# Shaping a minibinder for Mycoplasma ribosomal protein bS6

The target, small ribosomal subunit protein bS6 from Mycoplasma: MSKYEIMIVVDGRLSEPDARLNISNLISLFETLPNYEEKVVFQDNLAYPIKKTKVGHRFILNFDLEDVSVLAEFNRLALLNKHILRHLVINESKDRSFRAKNNLKKIRDYEIRQEKYRVWLENKPPKPLGNS

The starting design, a 93-residue minibinder: SDFVDYVRDLLDEPNPDVDDIEGFIMDQLMGARSELEDAIEDRDPEGLEEVRRDLQSHLEVADILQRLGVGLRFAARLEYMASAMLMMVRVHQ

The site spans a target helix carrying Y110, R113, Y117 and W120, a sheet exposing M7, I60, L88 and I90, and loops around Y48 and R96. Binder helix 1 and the start of helix 2 meet the target helix. Helix 2 continues toward the R96 loop, while helix 4 covers the sheet.

All structures are computed, and each verdict on binding is a prediction from the modeled interface, not a measurement. Every variant is made from, and compared with, the best design so far, called the reference. Substitutions always belong to the binder.

## Helix 2 and the target sheet

What happens when D27K, S34Y and E37S in helix 2 join M88I in helix 4? The variant is predicted to impair binding severely, and cannot be placed reliably. In the reference, binder D27 and E37 form salt bridges with target R113 and R96 respectively, S34 grazes that same R96, and M88 lies against the sheet. Removing acids opposite arginines may hurt, but no substitution is isolated.

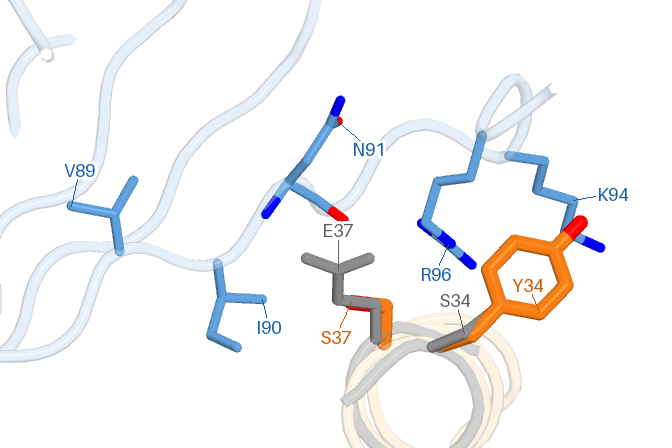
S34Y and E37S overlaid on the earlier pose near target I90, N91 and R96, with old side chains gray, new ones orange and target residues blue. Dashes in these pictures mark polar contacts in a single prediction; the text follows the consensus of the predictions, so the two can differ.

What about D20E and G23A, early in helix 2? They are predicted to improve binding, and this variant becomes the reference. Binder E20 keeps the salt bridge to target R113 but gives up the one to K116, while A23 rests against R113, which glycine only brushed. Alanine may add surface and steady the helix, though its share is unknown.

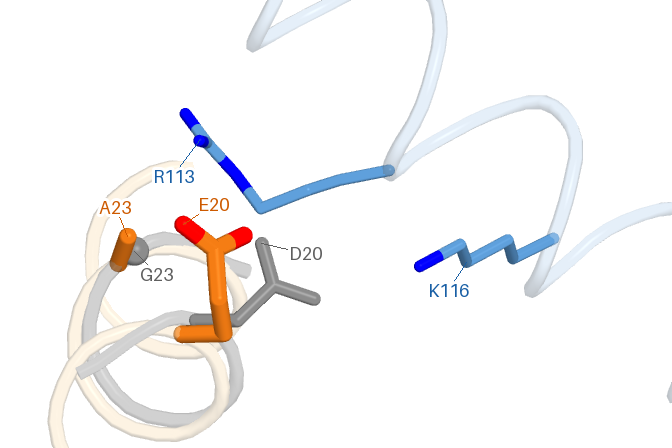
D20E and G23A beside target R113 and K116.

How does M88V fare alone? It is predicted to impair binding greatly. Binder M88 reaches target E5, M7, I60, L88 and I90; with valine, no dependable arrangement emerges. In this setting, the shorter, branched side chain may leave the sheet poorly covered.

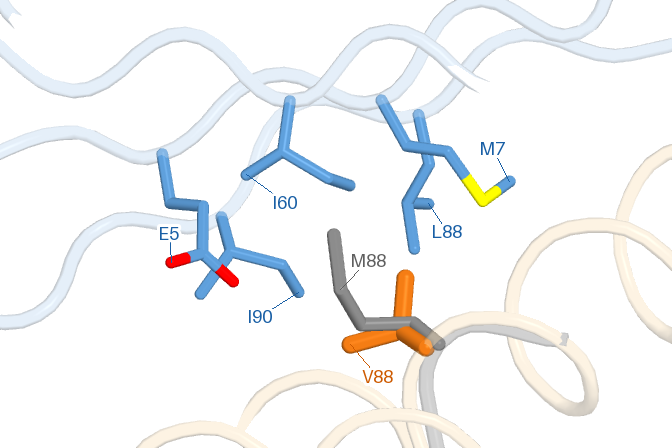
M88V overlaid on the earlier pose among target M7, I60, L88 and I90.

Suppose D38S in helix 2 comes with M87L in helix 4? Predicted binding is strongly impaired, and the pose is uncertain. Binder D38 pairs with target R96 in the reference, and M87 nestles among target M7, L46, Y48, I50 and R86. Either the lost charge or leucine's less adaptable shape could be responsible.

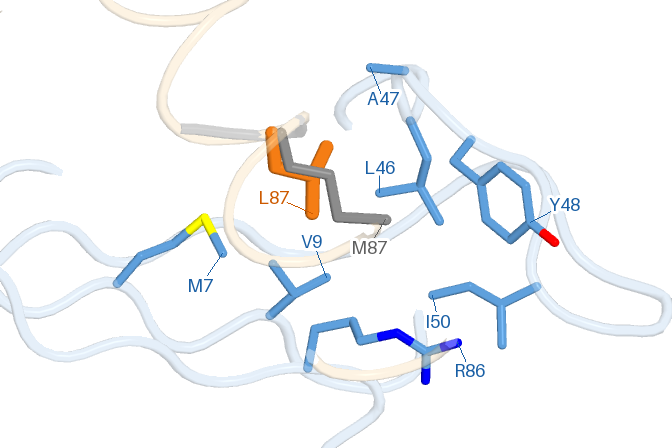
M87L overlaid on the earlier pose near target M7, Y48, I50 and R86.

What do E79D, Y80F, M88G and R90K do to helix 4? Together they are predicted to impair binding sharply. The binder shifts, and none of these positions holds a lasting contact. Previously, binder E79 and Y80 engage target R86, M88 covers the sheet, and R90 hydrogen-bonds to the backbone of target N45. Glycine removes a hydrophobic side chain and favors helices poorly, but the milder substitutions may contribute too.

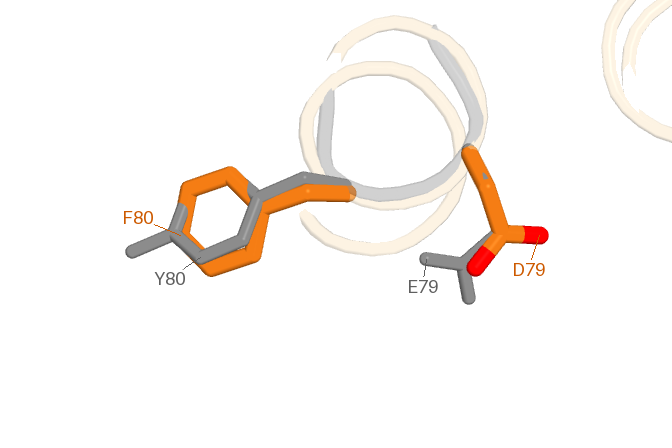
Y80F and E79D with the old binder overlaid on the new pose, and no target residue near enough to draw.

Where do E20D, E41R, M88V and V91I lead? A large impairment of binding is predicted, with no trustworthy pose. In the reference, binder E20 and E41 pair with target R113 and R96, and V91 touches target R58 and I60. M88V already does comparable harm to this reference alone, so we learn little about its companions.

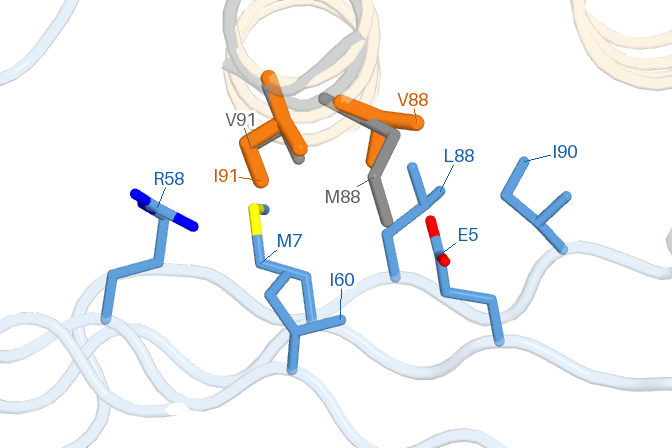
M88V and V91I overlaid on the earlier pose near target M7, R58, I60 and I90.

## The target helix and the Y48 loop

What follows from D27L in helix 2? This substitution is predicted to impair binding heavily. Leucine keeps contact with target Y110 and adds Q114, but loses aspartate's salt bridge to R113. Elsewhere, binder S83 and M87 stop packing against target Y48, and E41 loses its bridge to target R96. The likely lesson is that nonpolar contact cannot replace the negative charge here.

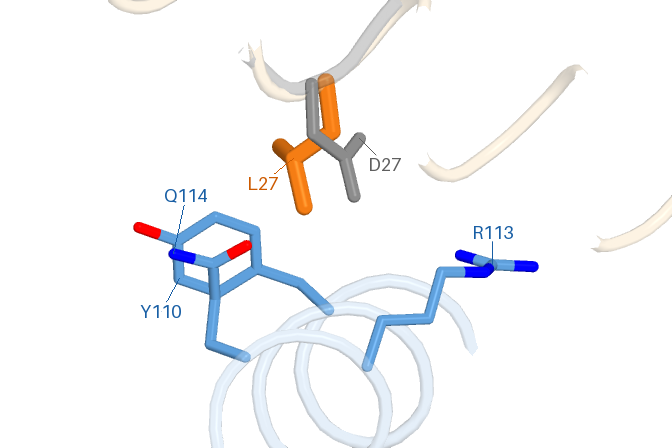
D27L beside target Y110, R113 and Q114.

And R33M in helix 2 with Y80Q, S83V and M88R in helix 4? Binding is expected to be greatly impaired, and the binder's placement is unresolved. In the reference, binder R33 skims target V89, while Y80 and S83 hydrogen-bond to target H87 and R86. Valine lacks serine's hydroxyl, and arginine at 88 brings charge to a mostly nonpolar patch; both are plausible costs.

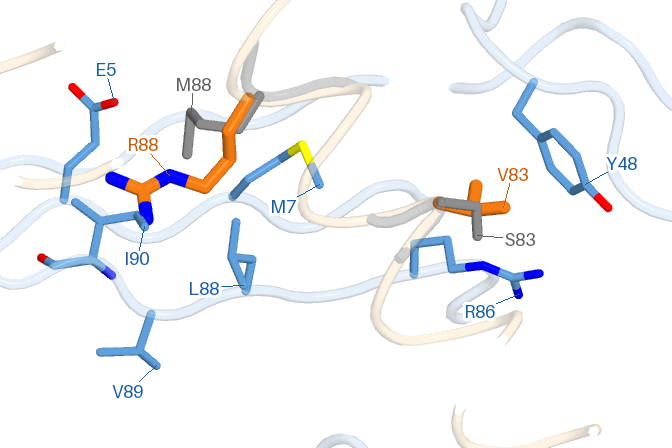
M88R and S83V overlaid on the earlier pose near target M7, Y48, R86 and L88.

How does the binder take E20Y, A23E, S83Y and H92R? The set is predicted to impair binding severely. In an altered pose, binder Y20 and E23 touch target R113 without a salt bridge. Binder Y83 and R92 have no stable partners, whereas S83 and H92 hydrogen-bond to target R86 and E5. Tyrosine may be too large for serine's place beside target Y48.

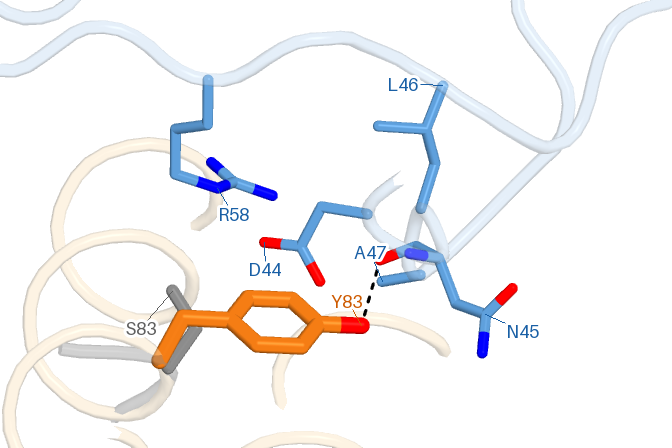
S83Y with the old binder overlaid on the new pose, near target N45, L46, A47 and R58.

What of R90M, near the end of helix 4? On its own it is predicted to impair binding strongly, leaving no reliable pose. Binder R90 lies against target A47 and hydrogen-bonds to the N45 backbone. Methionine offers length with little polarity, suggesting that this loop prefers a hydrogen-bonding partner.

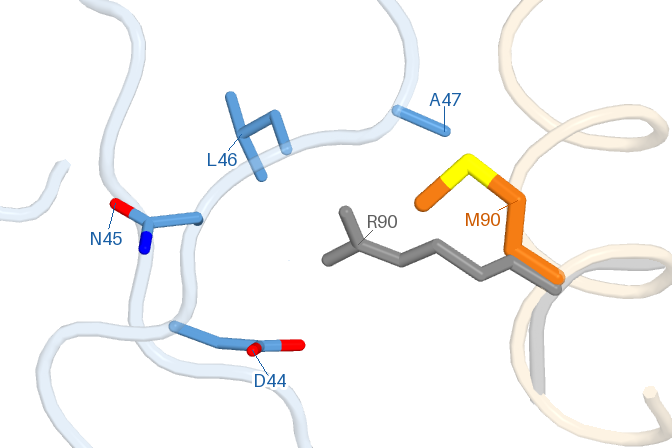
R90M overlaid on the earlier pose beside target D44, N45, L46 and A47.

## The R96 loop and the wider interface

What does the charge reversal E41R do in helix 2? It is predicted to improve binding and is carried forward. Binder E41 touches target K94 and forms a salt bridge with R96. Arginine instead lies along target E92, S93 and K94, hydrogen-bonding to the S93 backbone. This fit to the loop seems to outweigh having a like charge near target R96.

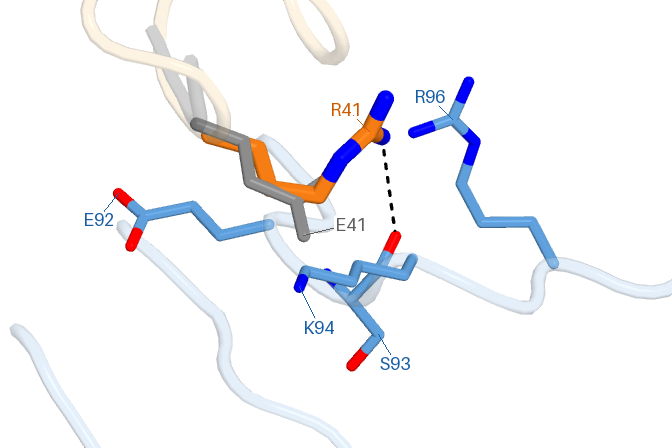
E41R beside target E92, S93, K94 and R96.

How do Q28R and S83A fare alongside D54I and Q56D in helix 3? They are predicted to impair binding greatly, and the pose changes. Binder Q28's hydrogen bond to target Q114 gives way to a glancing touch on Y117, and position 83 leaves target Y48 and R86 for R58. Neither helix 3 position holds the target before or after, so contacts cannot explain their role.

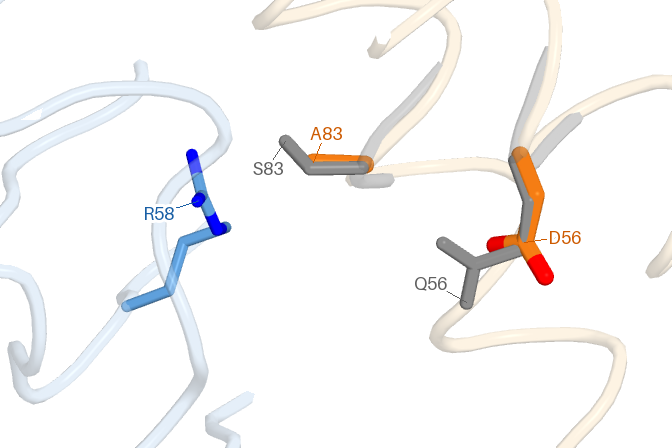
S83A and Q56D with the old binder overlaid on the new pose, near target R58.

What if F3M, R41E, Q56F and Y80Q alter every helix at once? Predicted binding is badly impaired, with no settled placement. R41E undoes the preceding gain, and Y80Q removes a ring that lies against target L85, R86 and H87. Binder F3 bonds to target Y117 through its backbone and Q56 has no regular partner, making those positions harder to judge.

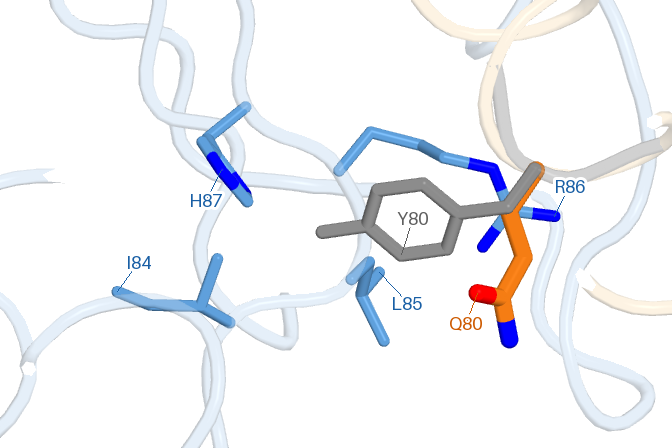
Y80Q overlaid on the earlier pose beside target L85, R86 and H87.

What comes of larger aromatics, F3W in helix 1 and I40Y in helix 2? The pair is predicted to impair binding sharply. Both gain contacts: binder W3 leans on target Y117, and Y40 adds a hydrogen bond to target E5. However, binder E20 loses its bridge to target R113, and Q28 its bond to target Q114, which binder D27 takes up. Extra bulk may disturb the fit farther away.

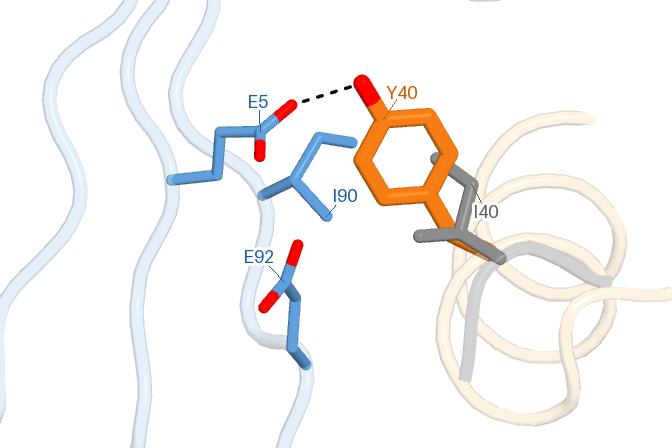
I40Y beside target E5, I90 and E92.

And D2Y and Y6I in helix 1, together with A23W and A84Q? This variant is predicted to impair binding severely, and its pose is in doubt. In the reference, binder D2 pairs with target K124, and Y6 meets target Y117 and W120. The alanines sit against target R113 and R86, where larger residues may not fit.

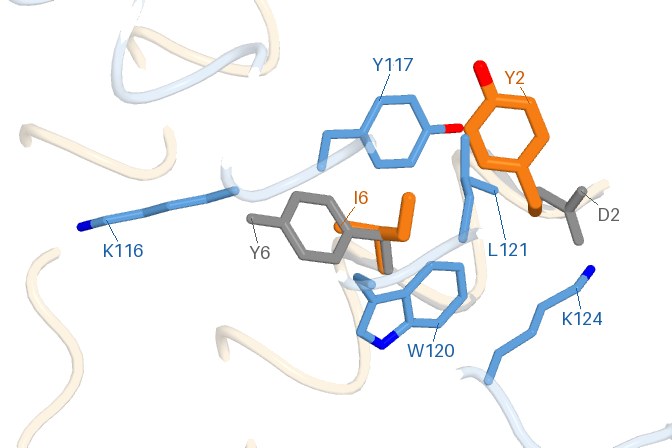
D2Y and Y6I overlaid on the earlier pose near target Y117, W120, L121 and K124.

## Where the sheet meets the loops

What happens when R33Y, S34D and I40V in helix 2 accompany M88V? The combination is predicted to improve binding and becomes the reference. Binder Y33 keeps the hydrogen bond to the target V89 backbone and adds contact with target L88 and R99. Binder D34 forms salt bridges with target R96 and R99, where serine only hydrogen-bonds to R96. Binder V40 still meets target I90 and E92, and V88 retains target M7, L88 and I90 but loses E5 and I60.

So M88V, harmful alone in an earlier reference, is acceptable here. The new helix 2 contacts may compensate, though no substitution can be credited separately.

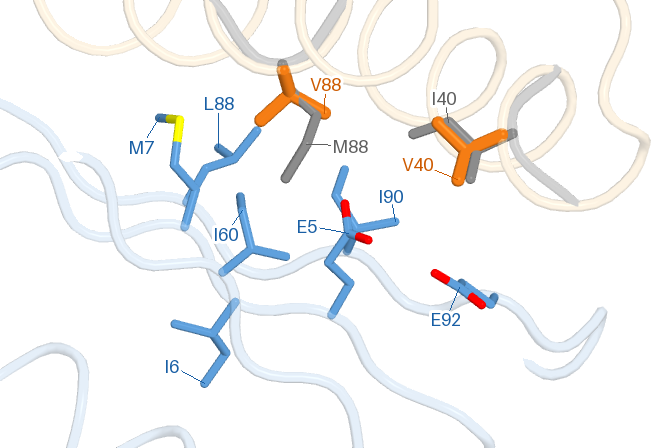
M88V and I40V among target M7, L88, I90 and E92.

How does helix 4 respond to R90E? Binding is predicted to be essentially unchanged, so the reference keeps arginine. Glutamate trades hydrogen bonds to the target N45 and L46 backbone for one to the A47 backbone, plus a salt bridge with target R58. Set beside R90M, this suggests that polar contact matters more than the sign of the charge.

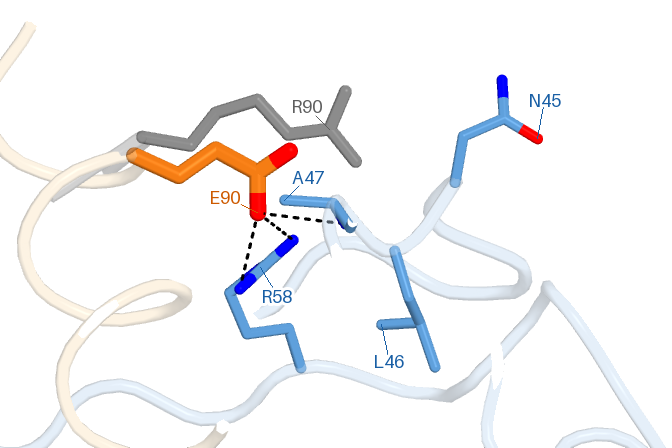
R90E beside target N45, L46, A47 and R58.

What about R41S in helix 2? Predicted binding stays about level, and the substitution is not kept. Serine loses contact with target S93 but hydrogen-bonds to the E92 backbone and removes the like charge near R96. Binder D42 also gains a bridge to target K94. Gains and losses appear to balance.

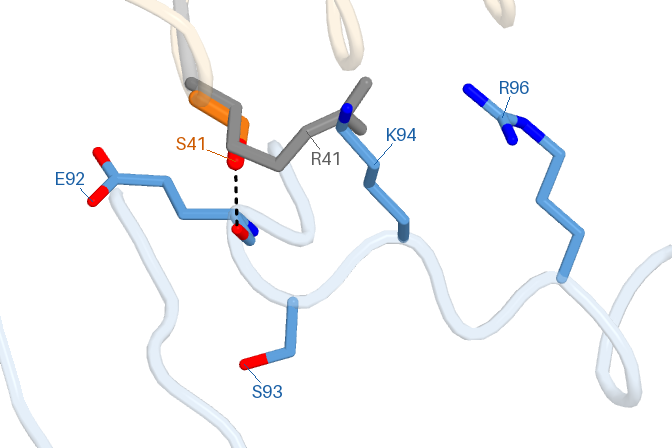
R41S beside target E92, S93, K94 and R96.

What do E37D in helix 2 and E79Q in helix 4 bring? They are predicted to impair binding greatly, and no credible pose results. Binder E37 touches target I90, bonds to the N91 backbone and pairs with R99, while binder E79 hydrogen-bonds to target Y48. Aspartate may be too short, although the lost charge at 79 could also matter.

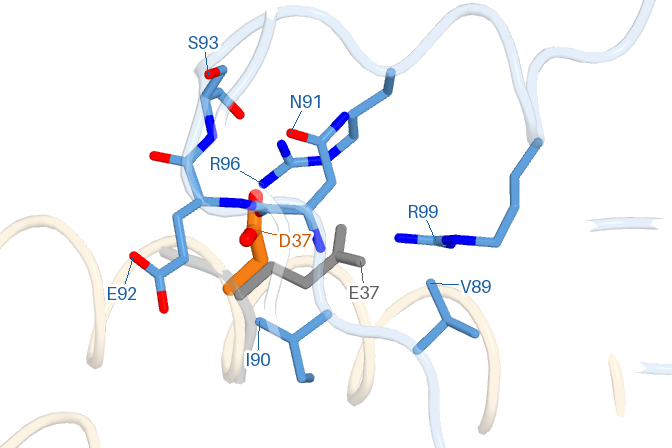
E37D overlaid on the earlier pose near target I90, N91, R96 and R99.

## The whole interface

The best design carries D20E, G23A, R33Y, S34D, I40V, E41R and M88V, which together are predicted to improve binding greatly over the start.

Its sequence: SDFVDYVRDLLDEPNPDVDEIEAFIMDQLMGAYDELEDAVRDRDPEGLEEVRRDLQSHLEVADILQRLGVGLRFAARLEYMASAMLMVVRVHQ

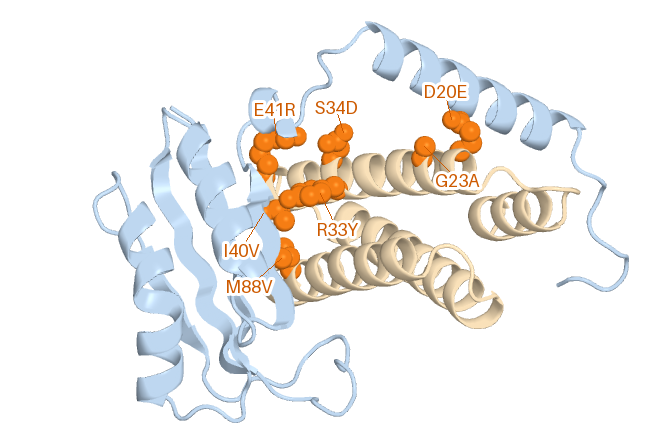
The final complex, with the target pale blue, the binder pale orange and side chains that differ from the start as orange spheres.

What, then, does bS6 want from a binder? Along the target helix, the predictions favor acids facing R113, most clearly at binder position 27, with E20 and a small A23 nearby. The best design also keeps aromatic Y6 and F24 against target Y117. Around target R96 and R99, the favored combination is binder Y33 with acids at 34, 37 and 38, while position 41 accepts arginine or serine.

Over the sheet and the Y48 loop, the predictions favor a largely hydrophobic binder face of Y80, M87, residue 88 and V91, with small residues at 83 and 84, though most of this evidence comes from combined substitutions. Position 90 suits a polar side chain of either charge. The predictions argue against nonpolar replacements at 27 or 90, added bulk at 3 and 40 together, and shortening residue 88 without supporting changes elsewhere.